Designing a nanobody against a YbaB/EbfC family protein

The target is the YbaB/EbfC DNA-binding family protein from Nocardia farcinica: MTEDLERLAGHVAELDAAVHAVRGTACSPDGSVYMEVDIYGAITRLQLTDFAMERGPQRLAQLVTTCHDRAHAAAVTAARAAHDSVRAQQDSRGLR

The starting nanobody, numbered sequentially rather than by an antibody scheme: QVQLQESGGGLVQAGGSLRLSCAASGSISSINVMGWYRQAPGKEREFVAGILNDGDTDYADSVKGRFTISRDNDTVYLQMNSLKPEDTAVYYCAAISFSPGPRYGPAEYWGQGTQVTVSS

In silico complex, binder last:
Amino acid sequence: MTEDLERLAGHVAELDAAVHAVRGTACSPDGSVYMEVDIYGAITRLQLTDFAMERGPQRLAQLVTTCHDRAHAAAVTAARAAHDSVRAQQDSRGLR
Amino acid sequence: QVQLQESGGGLVQAGGSLRLSCAASGSISSINVMGWYRQAPGKEREFVAGILNDGDTDYADSVKGRFTISRDNDTVYLQMNSLKPEDTAVYYCAAISFSPGPRYGPAEYWGQGTQVTVSS
């Protein structure tokens, strides 16, 4: 195994770790729902306010769905930013 | 701890305008959303308008086009135009902070309310 292959594997591992660490978050504007989501769309945290219970089940379901969509979009954006940041750092260090 | 101070309520004739203010103080760096809710006698509290830290807003259908929420630093405003008798209620400012840790749910902070009365 050459040293160049080991350096490339290290750079790939660095990028992979940064991308998978990001989380996206969103709140509903009425303050009923907060959600944290990973890059795959898995919910890693869901919080509801006491007021959320006053919204009724159909409105609350709509708010959760919208909040999930927004949180997932935020996670994807954060992943792109994290990838670009790590790439820039790797480029400034030169190829090692 | 967050303290909310509301102002601007009062009596106004139908078709008139009022501007509500809510000043937040204390540990405000953790607030995710601020907004206005209202409760008329004998009715459930309902959402009126909210604003997120990124500036996104939402309104109840019953007030769209007539009410405008805005924020200047730690003060949130509700401009209420074309007021109707149906808008009569106690208006509450709320600030909500969602916990970053697993320990507790969100923290809700509520003002004491300001009366808005719209006469026909």
């Amino acid at each position: 195994m050459t040293e160049d292959l080991e350096r490339l594997a290290g750079h790939v591992a660095e990028l992979d770790a940064a991308v998978h660490a990001v989380r996206g978050t969103a709140c509903s504007p009425d303050g009923s729902v907060y959600m944290e989501v990973d890059i795959y769309g898995a919910i890693t945290r869901l919080q509801l306010t006491d007021f959320a219970m006053e919204r009724g089940p159909q409105r609350l379901a709509q708010l959760v769905t919208t909040c999930h969509d927004r949180a997932h979009a935020a996670a994807v954006t954060a992943a792109r930013a994290a990838h670009d940041s790590v790439r820039a750092q790797q480029d400034s260090r030169g190829l090692r | 701890q967050v303290q909310l101070q509301e102002s601007g309520g009062g009596l106004v004739q139908a078709g008139g305008s009022l501007r509500l203010s809510c000043a937040a103080s204390g540990s405000i760096s953790s607030i995710n959303v601020m907004g206005w809710y209202r409760q008329a006698p004998g009715k459930e509290r309902e959402f009126v308008a909210g604003i997120l830290n990124d500036g996104d807003t939402d309104y109840a259908d019953s007030v769209k086009g007539r009410f405008t929420i805005s924020r200047d630093n730690d003060t949130v405003y509700l401009q209420m135009n074309s007021l109707k008798p149906e808008d009569t209620a106690v208006y509450y400012c709320a600030a909500i902070s969602f916990s970053p840790g697993p320990r507790y749910g969100p923290a809700e902070y509520w003002g004491q309310g300001t009366q808005v009365t719209v006469s026909s």

Every structure and every change in binding described here is a computed prediction, not a measurement.

Round 1. Problem: The binder's D56 and D58 form salt bridges with target R70 and R59, while its P100 and P102 sit by target R45. What do D56W, D58Y, P100Q and P102W do to the template, the best design so far? Solution: The variant ranks worse, and the starting sequence stays. Both new CDR2 rings pack on target P29, but the salt bridges are gone and Q100 finds no steady partner. Lost charge pairing may contribute, though four swaps cannot be separated.

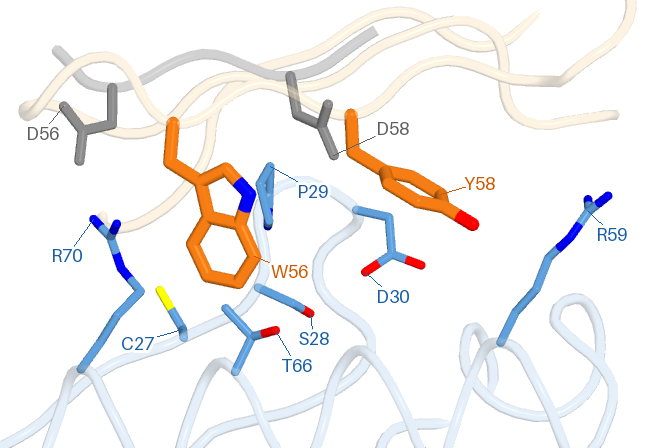
D56W and D58Y near target P29, R59 and R70, with old side chains in gray, new ones in orange and target residues in blue. These views use one predicted model apiece and draw its polar contacts as dashes; the discussion ignores those that don't recur across predictions.

Round 2. Problem: G101 in the binder's CDR3 only grazes target R45 and Q47. How does G101S fare? Solution: It ranks about the same and is not kept. The backbone of S101 hydrogen-bonds to target R45, while binder P106 leaves target L48, so gains and losses may cancel.

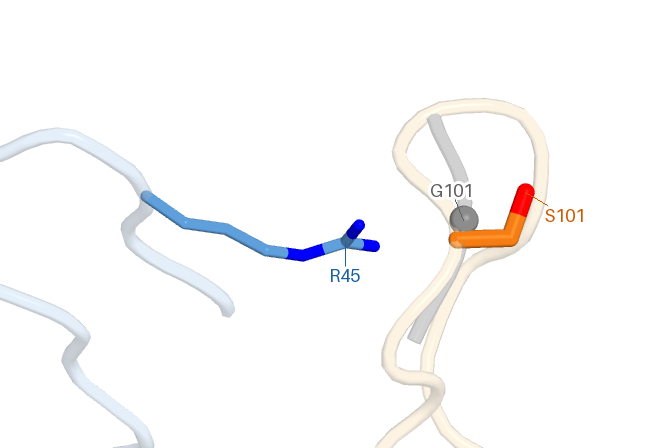
G101S beside target R45.

Round 3. Problem: N32 in CDR1 rests on target C27, and F98 in CDR3 covers target C27, V33, Y34, Q47 and T49. What follows from N32K and F98Y? Solution: The ranking hardly moves, and the template stands. Y98 adds a hydrogen bond to the target's G31 backbone but packs on fewer residues, perhaps an even trade. K32 only brushes target C27.

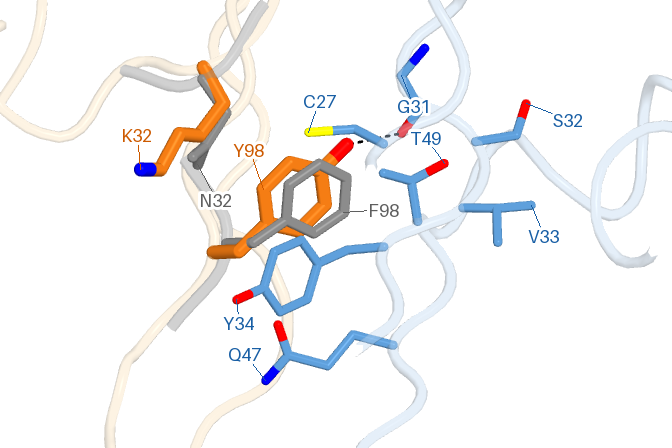
F98Y and N32K with target C27, G31 and Y34.

Round 4. Problem: Besides those contacts of N32 and F98, the binder's G50 skims target P29 and its I96 packs on target G31 and T49. What about N32V, G50L, I96Q and F98H together? Solution: This ranks far worse, with no reliable binding mode predicted. Making two hydrophobic contacts polar could be responsible, as could crowding at position 50.

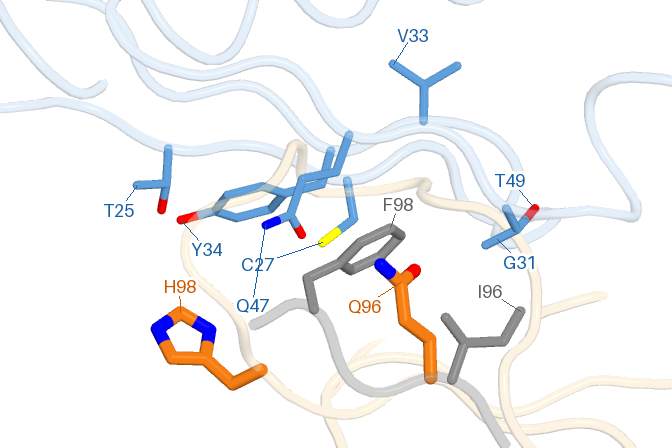
F98H and I96Q laid onto the template's pose, near target G31, Y34 and T49.

Round 5. Problem: The binder's G101 lies loosely against target R45 and Q47. What does an acid do there, with G101D? Solution: The ranking is essentially unchanged, so glycine stays. D101 reaches target R45 through a backbone hydrogen bond, as serine did, and forms no salt bridge. The side chain seems to matter little.

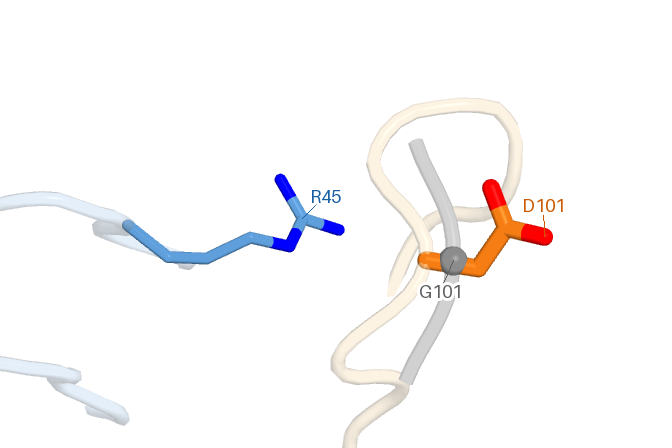
G101D beside target R45.

Round 6. Problem: G50 in CDR2 makes slight contact with target P29, and the backbone of binder P100 bonds to target R45. How do G50E and P100Q fare? Solution: The pair ranks far worse, and the complex cannot be placed with confidence. Both replacements for G50 so far are bulky, hinting at limited room, but neither has come alone.

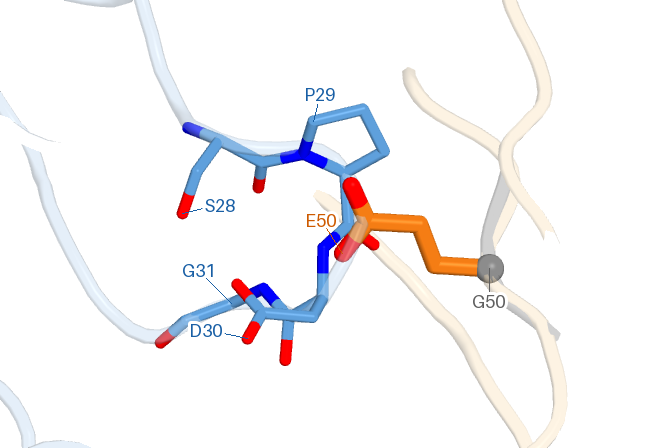
G50E laid onto the template's pose, next to target S28, P29, D30 and G31.

Round 7. Problem: The binder's N32 touches target C27, its V33 target G31, and its L52 target C27 and P29, while F98 covers the patch around target Y34. What do N32K, V33A, L52A and F98Y do together? Solution: The design ranks better and becomes the template. K32 and Y98 both pack on target C27 and Y34, and Y98 bonds to the target's G31 backbone. The alanines touch only lightly, but binder I51 gains a backbone-to-backbone hydrogen bond with target P29. Since N32K and F98Y were neutral in round 3, the smaller side chains may be letting this target loop settle closer.

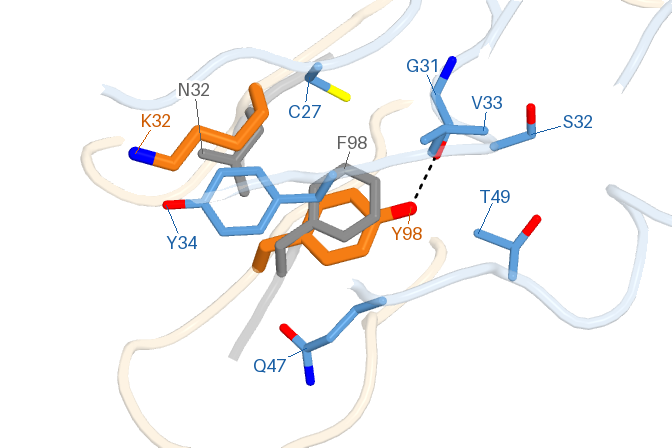
F98Y and N32K among target C27, G31, Y34 and Q47.

Round 8. Problem: D58 in CDR2 packs on target P29 and now pairs with both R55 and R59 of the target. What happens with D58N? Solution: It ranks far worse, leaving no trustworthy pose. Asparagine keeps the size but drops the charge, so the two salt bridges are probably central.

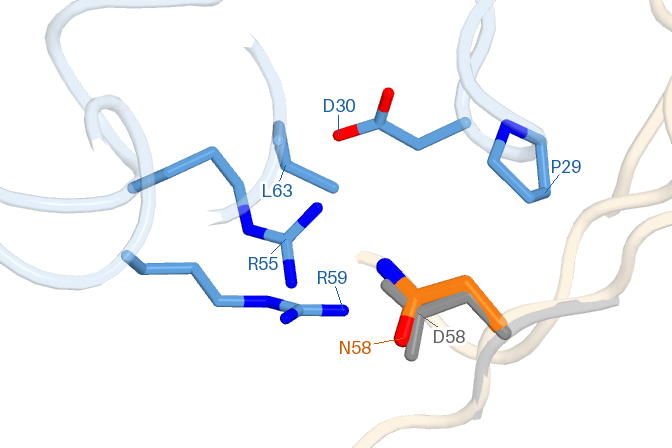
D58N laid onto the template's pose, near target P29, R55 and R59.

Round 9. Problem: Binder Y98 lies against target C27, Y34 and Q47, and the backbone of binder Y104 bonds to target Q47. What is the effect of Y98G with Y104W? Solution: The result ranks far worse, and no dependable complex emerges. Removing the ring at 98 likely empties a major contact, though W104 may share the blame.

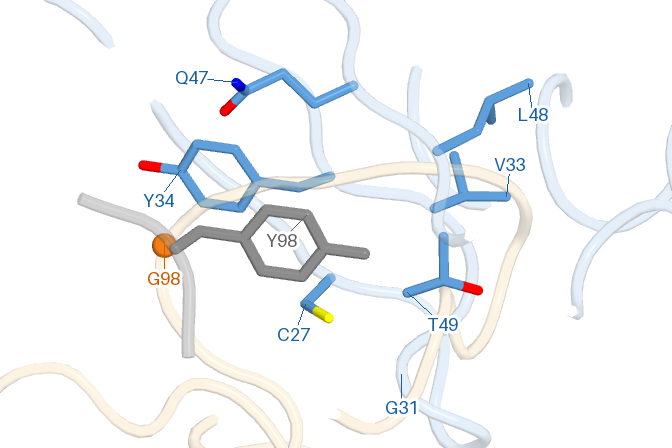
Y98G laid onto the template's pose, near target C27, G31, Y34 and Q47.

Round 10. Problem: Alongside its packing, binder Y98 hydrogen-bonds to the target's G31 backbone. How does Y98N compare? Solution: This single swap ranks far worse. N98 packs on and bonds to target Y34, but the pose shifts and the bond between binder I51 and target P29 disappears. A small polar group apparently cannot replace the ring's broad surface.

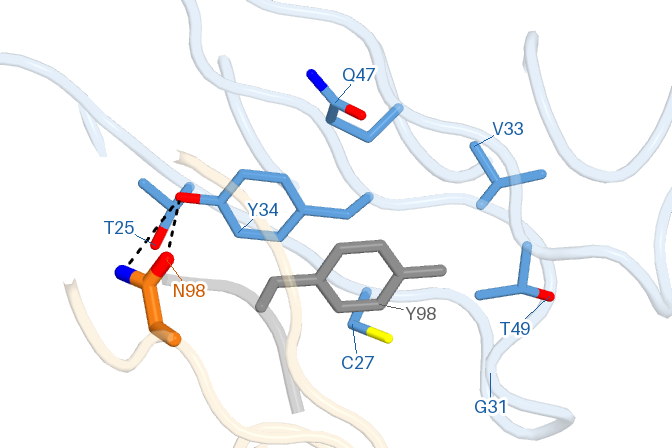
Y98N with target C27, G31, Y34 and Q47.

Round 11. Problem: A52 in CDR2 sits lightly by target C27, S28, P29 and R70. What does restoring leucine, A52L, do? Solution: It ranks worse, so alanine stays. L52 packs on target C27, S28 and P29, yet binder K32 loses target Y34. The extra bulk may disturb the neighboring fit, which supports a role for L52A in round 7.

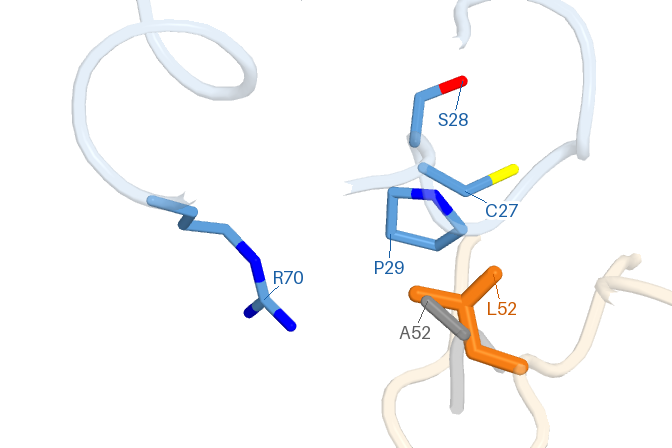
A52L beside target C27, S28, P29 and R70.

Round 12. Problem: The binder's G50 is just within reach of target P29. What does G50E do alone? Solution: The variant ranks far worse and has no convincing pose. Glutamate probably lacks room, and its charge could also repel target D30. This swap may be enough to explain round 6.

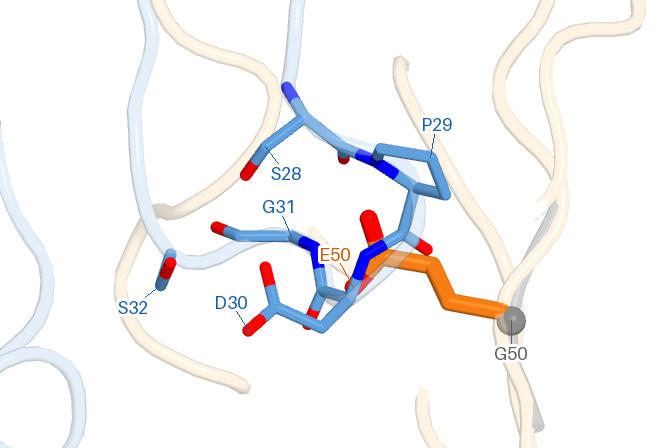
G50E laid onto the template's pose, by the target loop from S28 to S32.

Round 13. Problem: Binder D54 forms a salt bridge with target R70, and binder E108 packs on target F51. How do D54E and E108F fare? Solution: Together they rank worse and are dropped. E54 keeps the bridge, and F108 packs on target T49 and F51, but binder I96 loses target F51. The new ring may displace it, although neither swap is isolated.

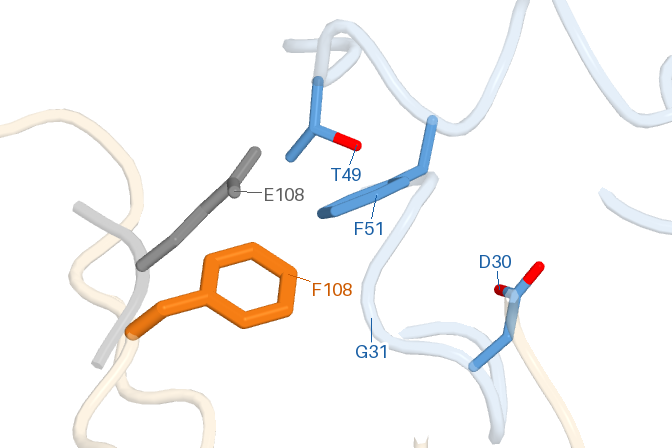
E108F near target T49 and F51.

Round 14. Problem: D56 in CDR2 packs on target P29 and R70 and forms a salt bridge with that arginine. What comes of D56L? Solution: It ranks better and joins the template. L56 keeps both packing contacts without the bridge. Leucine plausibly suits the proline ring and arginine's hydrocarbon stem, while binder D54 still supplies a countercharge.

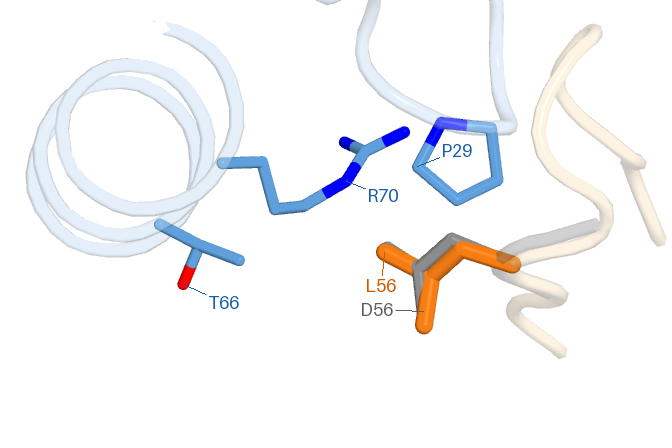
D56L with target P29, T66 and R70.

Round 15. Problem: The backbone of binder G101 now bonds to target R45, and binder E108 rests on target F51. What do G101S and E108P bring? Solution: The pair ranks better, and both are carried forward. P108 still packs on target F51. S101 only grazes target R45, but binder P102 now packs there and makes a backbone bond to target Q47. Proline may steady CDR3, and it removes an acid near target D50. G101S was neutral on an earlier template, but credit here cannot be divided.

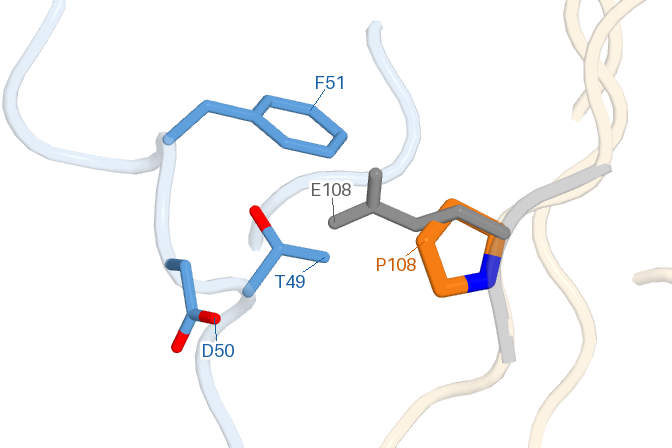
E108P beside target T49, D50 and F51.

Round 16. Problem: Binder P102 packs on target R45, and both it and binder Y104 bond to target Q47 through their backbones. What changes with P102V and Y104K? Solution: The variant ranks level with the template, which is retained. All these contacts persist, probably because backbone bonds depend little on the side chain.

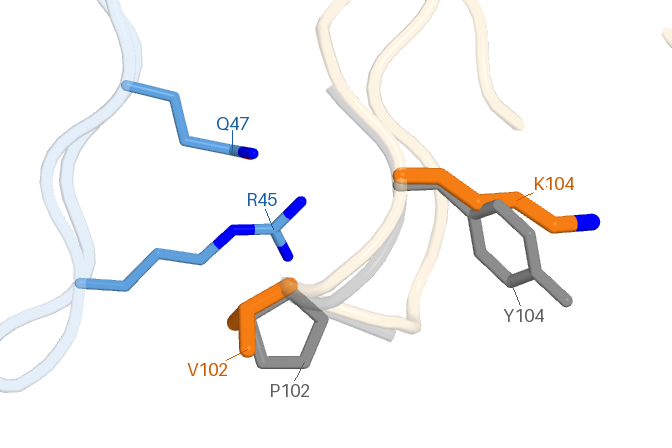
P102V and Y104K with target R45 and Q47.

Round 17. Problem: Binder K32 packs on target C27 and Y34, and binder L56 on target P29 and R70. How do K32V and L56F compare? Solution: They rank worse and are not adopted. F56 additionally reaches target S28, L63 and T66, but V32 misses target Y34. The bonds from binder I51 to target P29 and from binder Y98 to target G31 also vanish. Either swap could be unsettling the fit around that loop.

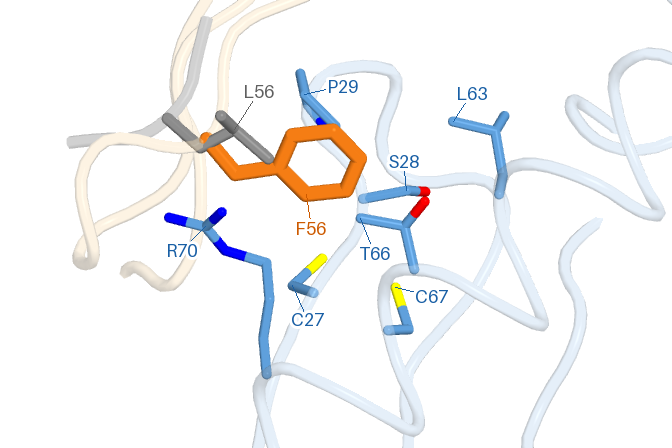
L56F among target S28, P29, L63, T66 and R70.

The best design overall comes from round 15 and carries N32K, V33A, L52A, D56L, F98Y, G101S and E108P. It ranks far better than the start, with a confidently predicted interface: QVQLQESGGGLVQAGGSLRLSCAASGSISSIKAMGWYRQAPGKEREFVAGIANDGLTDYADSVKGRFTISRDNDTVYLQMNSLKPEDTAVYYCAAISYSPSPRYGPAPYWGQGTQVTVSS

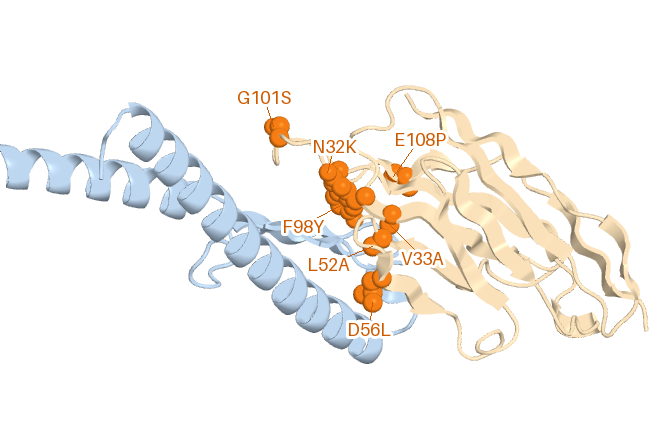
The final complex, with the target in pale blue, the binder in pale orange and side chains that differ from the start as orange spheres.

The predictions favor a binder that fits closely around the target's C27 to G31 stretch. That means glycine at binder position 50, alanine at 52 and, less certainly, alanine at 33. Position 98 needs a large aromatic ring against target C27, Y34 and Q47, with K32 packing alongside. Position 58 needs an acid for target R55 and R59, while target R70 is best served by D54 with leucine at 56.

Binder I96 and P108 pack on target F51, and framework residues Y37, R45 and F47 add contacts that no swap tested. CDR3 holds target R45 and Q47 largely through its backbone, and positions 101, 102 and 104 appear tolerant. The predictions argue against bulk at 50 or 52, neutralizing 58 and shrinking 98. Large rings at 56 or 108 appear only in combinations that rank worse, a reminder that extra contacts need not improve predicted binding.